Scientist: The surface this minibinder covers is a set of strands and bordering loops on a bacterial YEATS domain-containing protein.

The target is: MDIQIKQNVIRSSDGRIKYKRFSPNGRDHYHLGVWIDGEERDLDQISFVEYRLHSTFTNPLRRSANRRNNFSITFWTWGMFQIEVTLHLHNGQTQRLSHNLAYQLPADEGNNYVDVSQKEEC

The starting binder is: SFYPFSNMSKSDQLLFKAMDMFEIHVQETGKIDEKFVKKIIEMLKDNPKALKEFLFFLQYFMEEQ

Folding the sequences together gives this model.
């Protein structure tokens, strides 16, 4: 079985990166997606996926049984950390993978980002 | 990399929790259940800043769906 872990920084429909600013003492948080990728016959063997996020999350153990979106999860974070991934197969077997969540953000030149908790000025 | 929640105000910690609860709910159920959203709003009712920002976030999320 050849399964890879994929990720993206999720954008709004207008193409901007979504963020939530927790100021003055917080960090800007971004919307992340993580999923698995591979051949259909390999993905079809998987019943559900568990993702263990950093221990500081309130609920760090996330799971998806949704084959249609490649067992995708989403969450908000300011940091970069290792994600432990456990594939649960229909036959009762498990496989463990590791993924380093790391992403680069473009410079904010005035129009690359949108705050999801505040009204924009016209 | 790590999450020092101690650097956030109590209002912001509550808001982050609300946003996370909402997203997990949508991921697990595939829908937005009004009863669940009302529970989040009740959790935030005594924190006007967090409630206002959550309602904007909710509206933003719904418009993007």
């Amino acid at each position: 079985m050849d399964i890879q872990i994929k990720q993206n920084v999720i954008r709004s429909s207008d193409g901007r990166i979504k963020y939530k600013r927790f100021s003055p003492n917080g960090r800007d948080h971004y919307h992340l997606g993580v999923w698995i990728d591979g051949e259909e016959r390999d993905l079809d063997q998987i019943s559900f996926v568990e993702y263990r996020l950093h221990s500081t999350f309130t609920n760090p153990l996330r799971r998806s049984a949704n084959r249609r979106n490649n067992f995708s999860i989403t969450f908000w974070t300011w940091g970069m950390f290792q994600i432990e991934v456990t594939l649960h197969l229909h036959n009762g077997q498990t496989q463990r993978l590791s993924h380093n969540l790391a992403y680069q953000l473009p410079a904010d030149e005035g129009n690359n980002y949108v705050d999801v908790s505040q009204k924009e000025e016209c | 990399s790590f999450y020092p929640f101690s650097n956030m105000s109590k209002s912001d910690q509550l808001l982050f929790k609300a946003m996370d609860m909402f997203e997990i709910h949508v991921q697990e159920t595939g829908k937005i259940d009004e009863k669940f959203v009302k529970k989040i709003i009740e959790m935030l009712k005594d924190n006007p800043k967090a409630l206002k920002e959550f309602l904007f976030f909710l509206q933003y999320f719904m418009e993007e769906q």

How do they meet?

Colleague: The binder's first helix lies across target F22, W76 and H31, while its third runs past target K18, K20 and V116 to K119. All structures and binding changes here are computed predictions, not observations. Each variant is made from, and compared with, the best design so far, called the template.

Scientist: What's the verdict on E23D?

Colleague: Favourable: predicted binding improves, and this becomes the template. In the first helix, E23 hydrogen-bonds to target H31, T74 and W76. Aspartate keeps the H31 and T74 bonds and trades W76 for the backbone of F75. The charge is the same, so the shorter reach may suit this polar patch better.

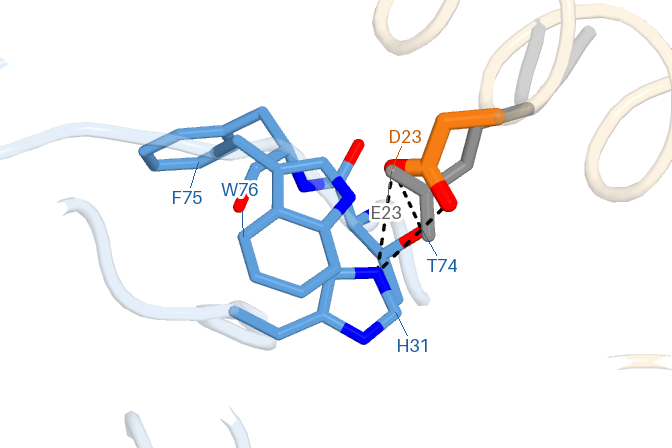
E23D beside target H31, T74, F75 and W76, with the old side chain gray, the new one orange and target residues blue. Throughout, dashed lines are the polar contacts of just the one model drawn; the text counts only contacts that most of the models share.

Scientist: Is L15F with Q27D likely to strengthen binding?

Colleague: No, it's predicted to weaken it greatly. In the template, these first-helix residues rest on the target, L15 against K20 and F22, and Q27 against I73. The variant can't be placed reliably, so either the added bulk or the new charge could be responsible.

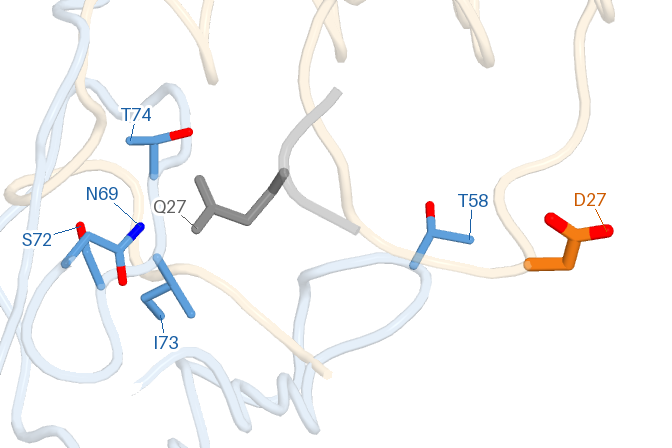
Q27D near target S72, I73 and T74, with the variant overlaid on the earlier design's pose.

Scientist: Compared with the template, does E53Y with F56H improve binding?

Colleague: No, predicted binding declines sharply. In the third helix, E53 forms a salt bridge with target K20, and F56 lies along target V116 to K119. The mutations remove that charge and substitute a smaller, more polar ring at 56. No dependable pose emerges, and their effects can't be separated.

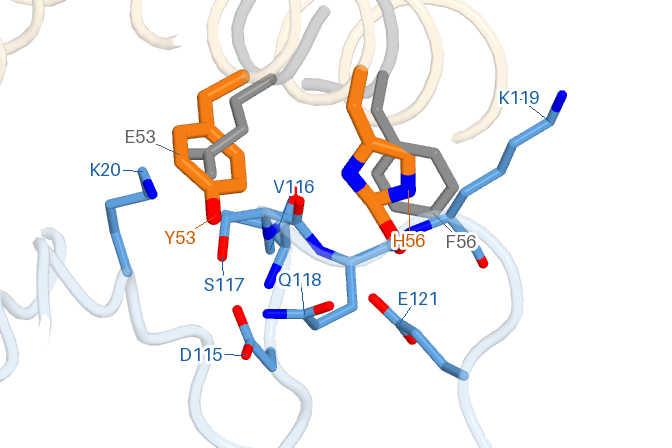
E53Y and F56H near target K20 and V116 to K119.

Scientist: What's the verdict on D23V with E53D?

Colleague: Unfavourable, with much weaker predicted binding. Valine gives up D23's hydrogen bonds and only grazes target T74, F75 and W76, whereas D53 still pairs with target K20. That suggests position 23 is the problem, though neither mutation is isolated.

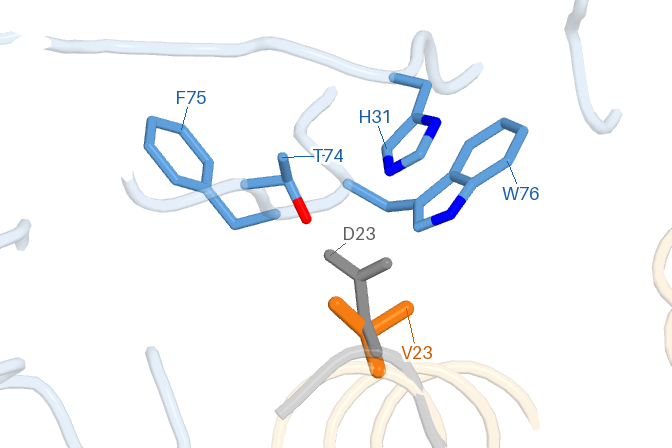
D23V beside target H31, T74, F75 and W76.

Scientist: Is F16I likely to strengthen binding?

Colleague: No, it's predicted to be neutral, so F16 stays. This first-helix ring touches the target's F22, H29, F57 and W76, and isoleucine retains only F22 and H29. Binder S1 and F2 gain backbone hydrogen bonds with target W76 and W78, which may offset the loss.

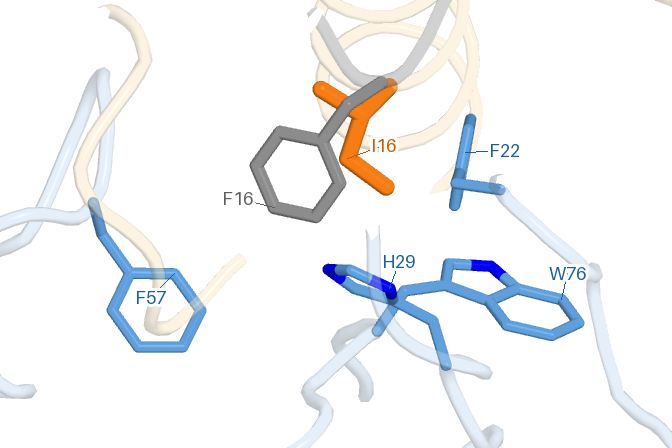
F16I among target F22, H29, F57 and W76.

Scientist: Does the D12I variant bind better than the template?

Colleague: No, computed binding falls steeply. Early in the first helix, D12 sits against target F22 and hydrogen-bonds to both the side chain and backbone of target S23. Isoleucine's side chain can't make those bonds, a plausible reason why the binder's placement becomes uncertain.

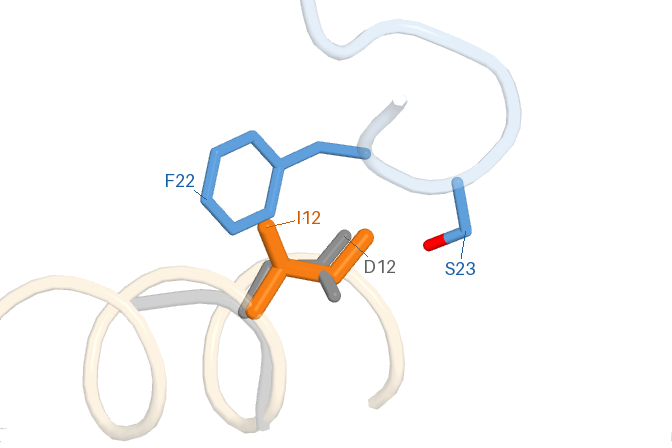
D12I beside target F22 and S23, with the variant superimposed on the earlier design's pose.

Scientist: And the verdict on D12P?

Colleague: Unfavourable: binding is expected to be far weaker, and there's no trustworthy pose. Proline also lacks the carboxylate that engages target S23, and its ring may constrain the binder's backbone too.

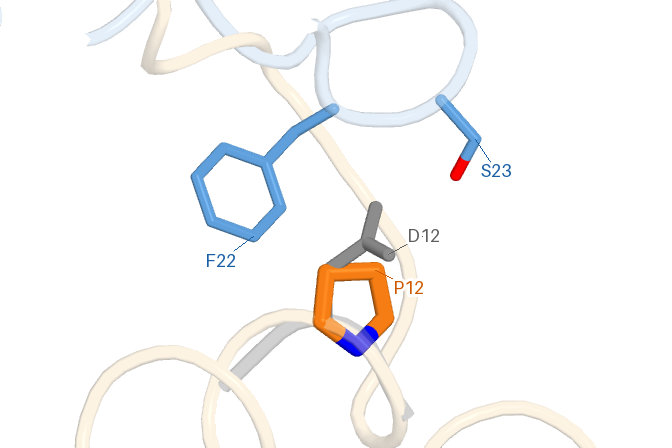
D12P near target F22 and S23, with the variant overlaid on the earlier design's pose.

Scientist: Is D12Y likely to strengthen binding?

Colleague: No, modelled binding is far weaker, again without a reliable placement. Tyrosine can hydrogen-bond, but its hydroxyl sits beyond a bulky ring. Together, these substitutions suggest that the target's S23 loop prefers a short polar partner.

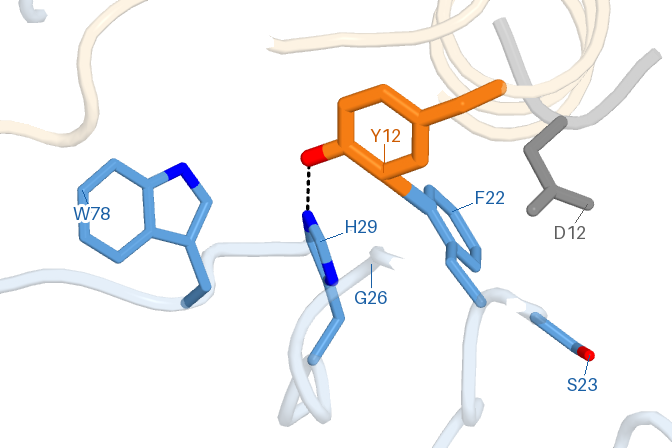
D12Y with target F22, S23, G26, H29 and W78.

Scientist: Against the template, does D23M improve binding?

Colleague: No, predicted binding declines greatly, and the pose is unresolved. Methionine is flexible and largely nonpolar, so it presumably can't replace aspartate's hydrogen bonds to target H31, T74 and the F75 backbone.

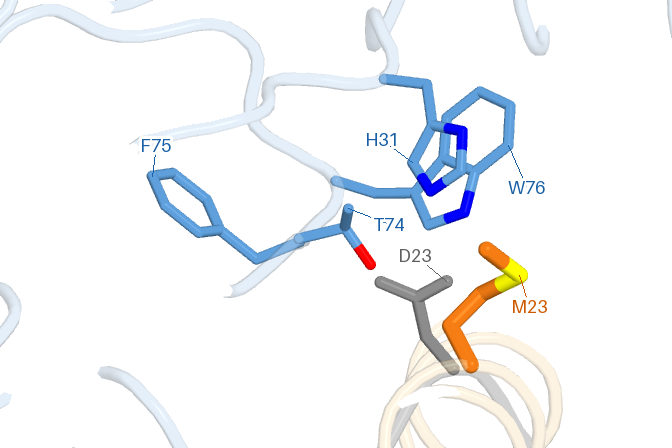
D23M near target H31, T74, F75 and W76, with the variant placed on the earlier design's pose.

Scientist: What's the verdict on F57I in the binder?

Colleague: Favourable: modelled binding improves, and the mutation joins the template. This third-helix phenylalanine contacts target W76 and V116. Isoleucine leaves W76, nestles against V116 and S117, and forms a backbone-to-backbone hydrogen bond with V116. The smaller side chain may let the helix settle closer. Binder E53 now touches target S117 too, although binder K49 approaches the like-charged target K20.

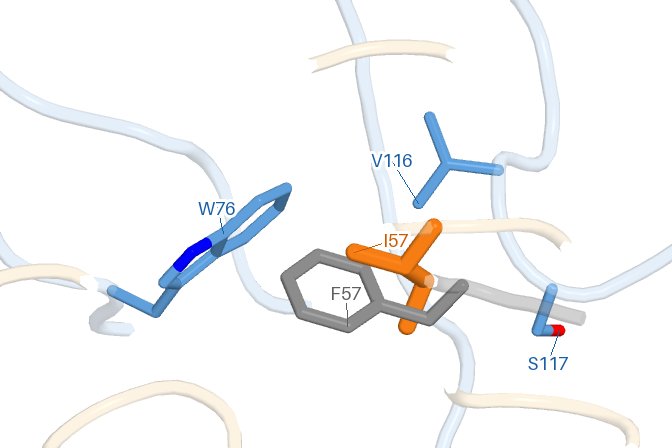
F57I beside target W76, V116 and S117.

Scientist: Is Q27N with Y60E likely to strengthen binding?

Colleague: Yes, that's the prediction, and both carry forward. N27 keeps the contact with target I73 and adds hydrogen bonds to T74's side chain and backbone. In the third helix, E60 gives up tyrosine's contacts with target V114 and V116, stays against S12 and K18, and hydrogen-bonds to the S13 backbone. Either mutation, or both, could supply the gain.

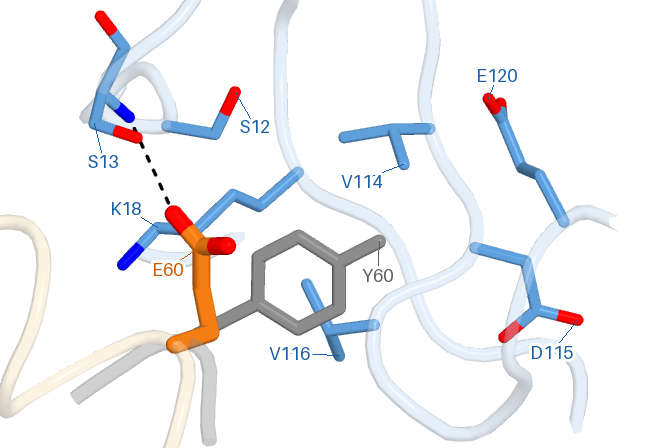
Y60E near target S12, S13, K18, V114 and V116.

Scientist: Compared with this template, does L15M improve binding?

Colleague: No, computed binding drops a long way. Leucine touches both target K20 and F22, but methionine keeps only F22. Binder F56, E60 and E64 also lose contacts, so branched leucine may help seat the wider interface.

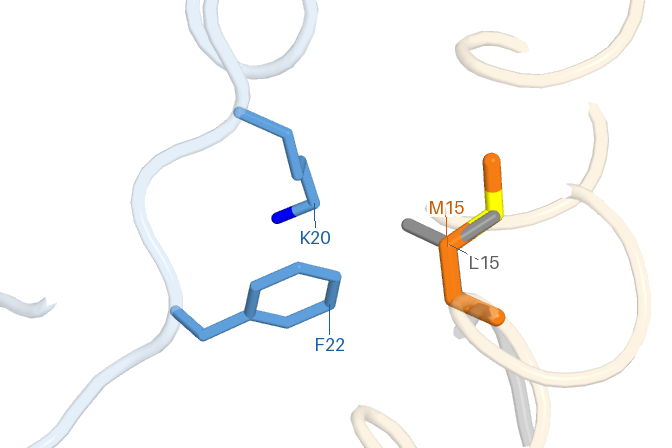
L15M beside target K20 and F22.

Scientist: What's the verdict on E63M?

Colleague: Neutral. Predicted binding is about the same, and E63 stays. Near the end of the third helix, either residue only brushes target S13, which probably explains the indifference. Binder F2 shifts from target T56 to W78, G79 and F81 with no evident net benefit.

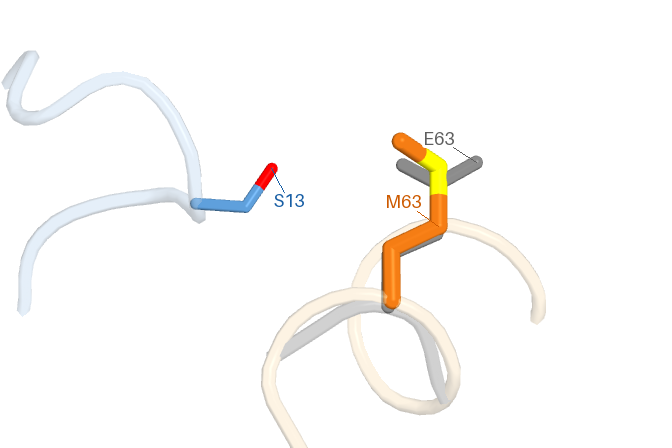
E63M near target S13.

Scientist: Is E64D likely to strengthen binding?

Colleague: No, it's expected to be neutral, so the template keeps E64. Both acids touch target S12 and form a salt bridge with K18, so the shared charge may matter more than length. Aspartate adds hydrogen bonds to target S13 without a clear advantage.

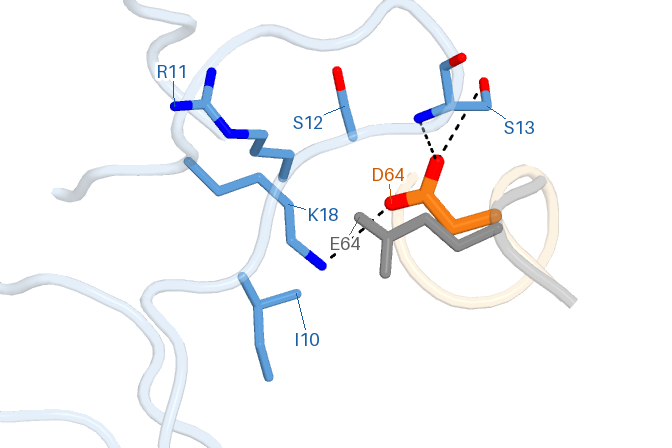
E64D beside target S12, S13 and K18.

Scientist: Does the reversal D23E improve on the template's binding?

Colleague: No, predicted binding declines. Glutamate keeps the hydrogen bonds to target H31 and the F75 backbone, adds one to T74 and touches W76, so the local contacts don't explain it. Binder M19 does lose contact with target K20, hinting that the longer side chain shifts the helix.

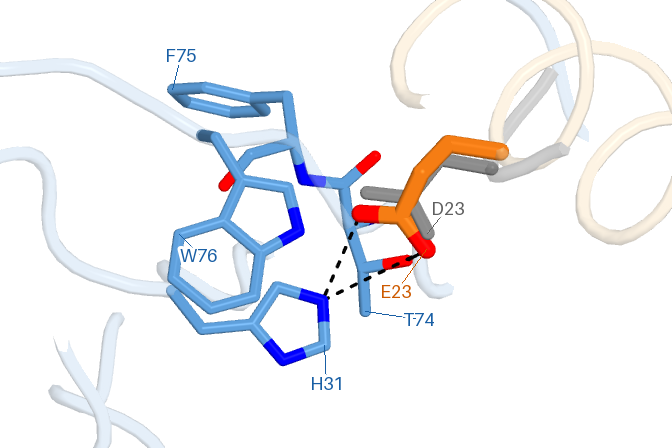
D23E among target H31, T74, F75 and W76.

Scientist: What's the verdict on F2L with E53D?

Colleague: Unfavourable, with weaker modelled binding. In the binder's opening loop, F2 rests on target T56, whereas leucine merely skims target W78. D53 preserves the contacts with target K20 and S117. However, binder D23 loses its bond to target F75, and binder F56 loses target Q118 and K119. Neither mutation can be blamed alone.

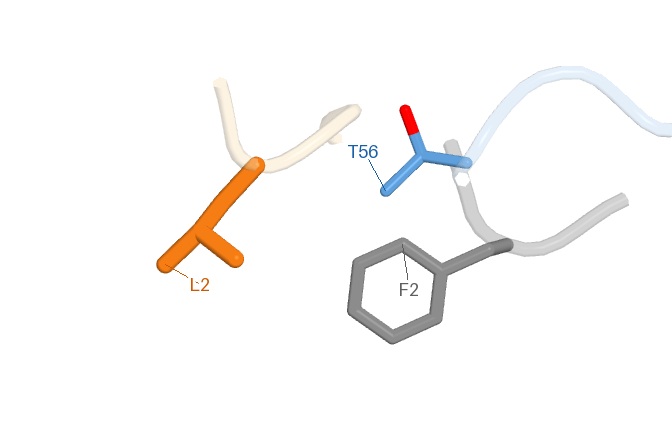
F2L near target T56, with the old binder overlaid on the new pose.

Scientist: Is N27Y likely to strengthen binding?

Colleague: No, the prediction is neutral, and N27 remains. Tyrosine loses the hydrogen bonds to target T74 but lies against both I73 and T74. That packing may compensate, as may binder K49 no longer being close to target K20.

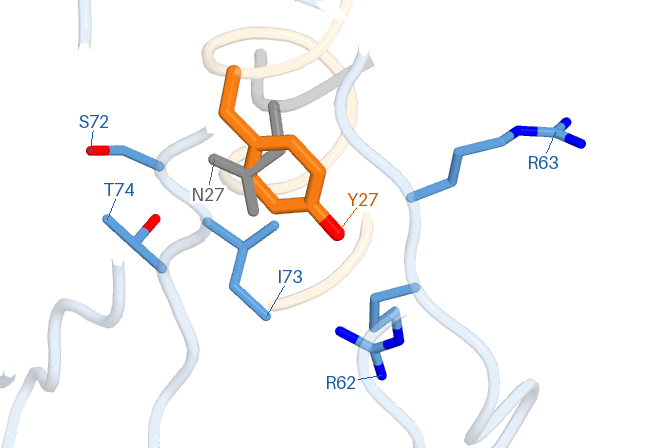
N27Y near target R62, R63, S72, I73 and T74.

Scientist: Which design is best overall?

Colleague: The one carrying E23D, Q27N, F57I and Y60E. It's predicted to bind far better than the start, and its interface is modelled with confidence.

Its sequence is: SFYPFSNMSKSDQLLFKAMDMFDIHVNETGKIDEKFVKKIIEMLKDNPKALKEFLFILQEFMEEQ

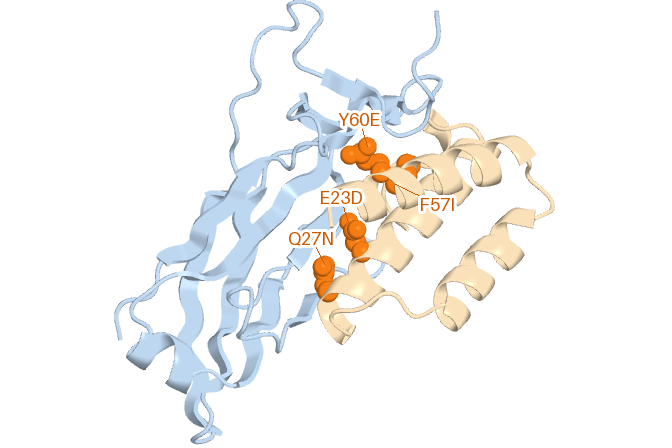
The final complex, with the target pale blue, the binder pale orange and side chains that differ from the start as orange spheres.

Scientist: So what does this target want from a binder?

Colleague: The predictions favour a hydrophobic centre flanked by short polar side chains. Binder L15, F16 and M19 cover the patch around target K20, F22 and W76, with leucine preferred at 15 and isoleucine tolerated at 16. On either side, they favour aspartate at 12 for target S23, and at 23 for target H31 and the F75 backbone. Binder D20 pairs with target R62, though its importance is untested.

Along the third helix, they favour isoleucine over phenylalanine at 57, against target V116 and S117. Binder F56 packs alongside, and acids at 53 and 64 pair with target K20 and K18. Binder N27 and E60 are favoured as a pair, while tyrosine at 27, methionine at 63 and aspartate at 64 make little difference.

They argue against hydrophobic or bulky replacements at binder positions 12 and 23, a longer acid at 23, and methionine at 15. Mutations at 2, 53 and 56 lose ground in combinations, so their individual roles remain uncertain.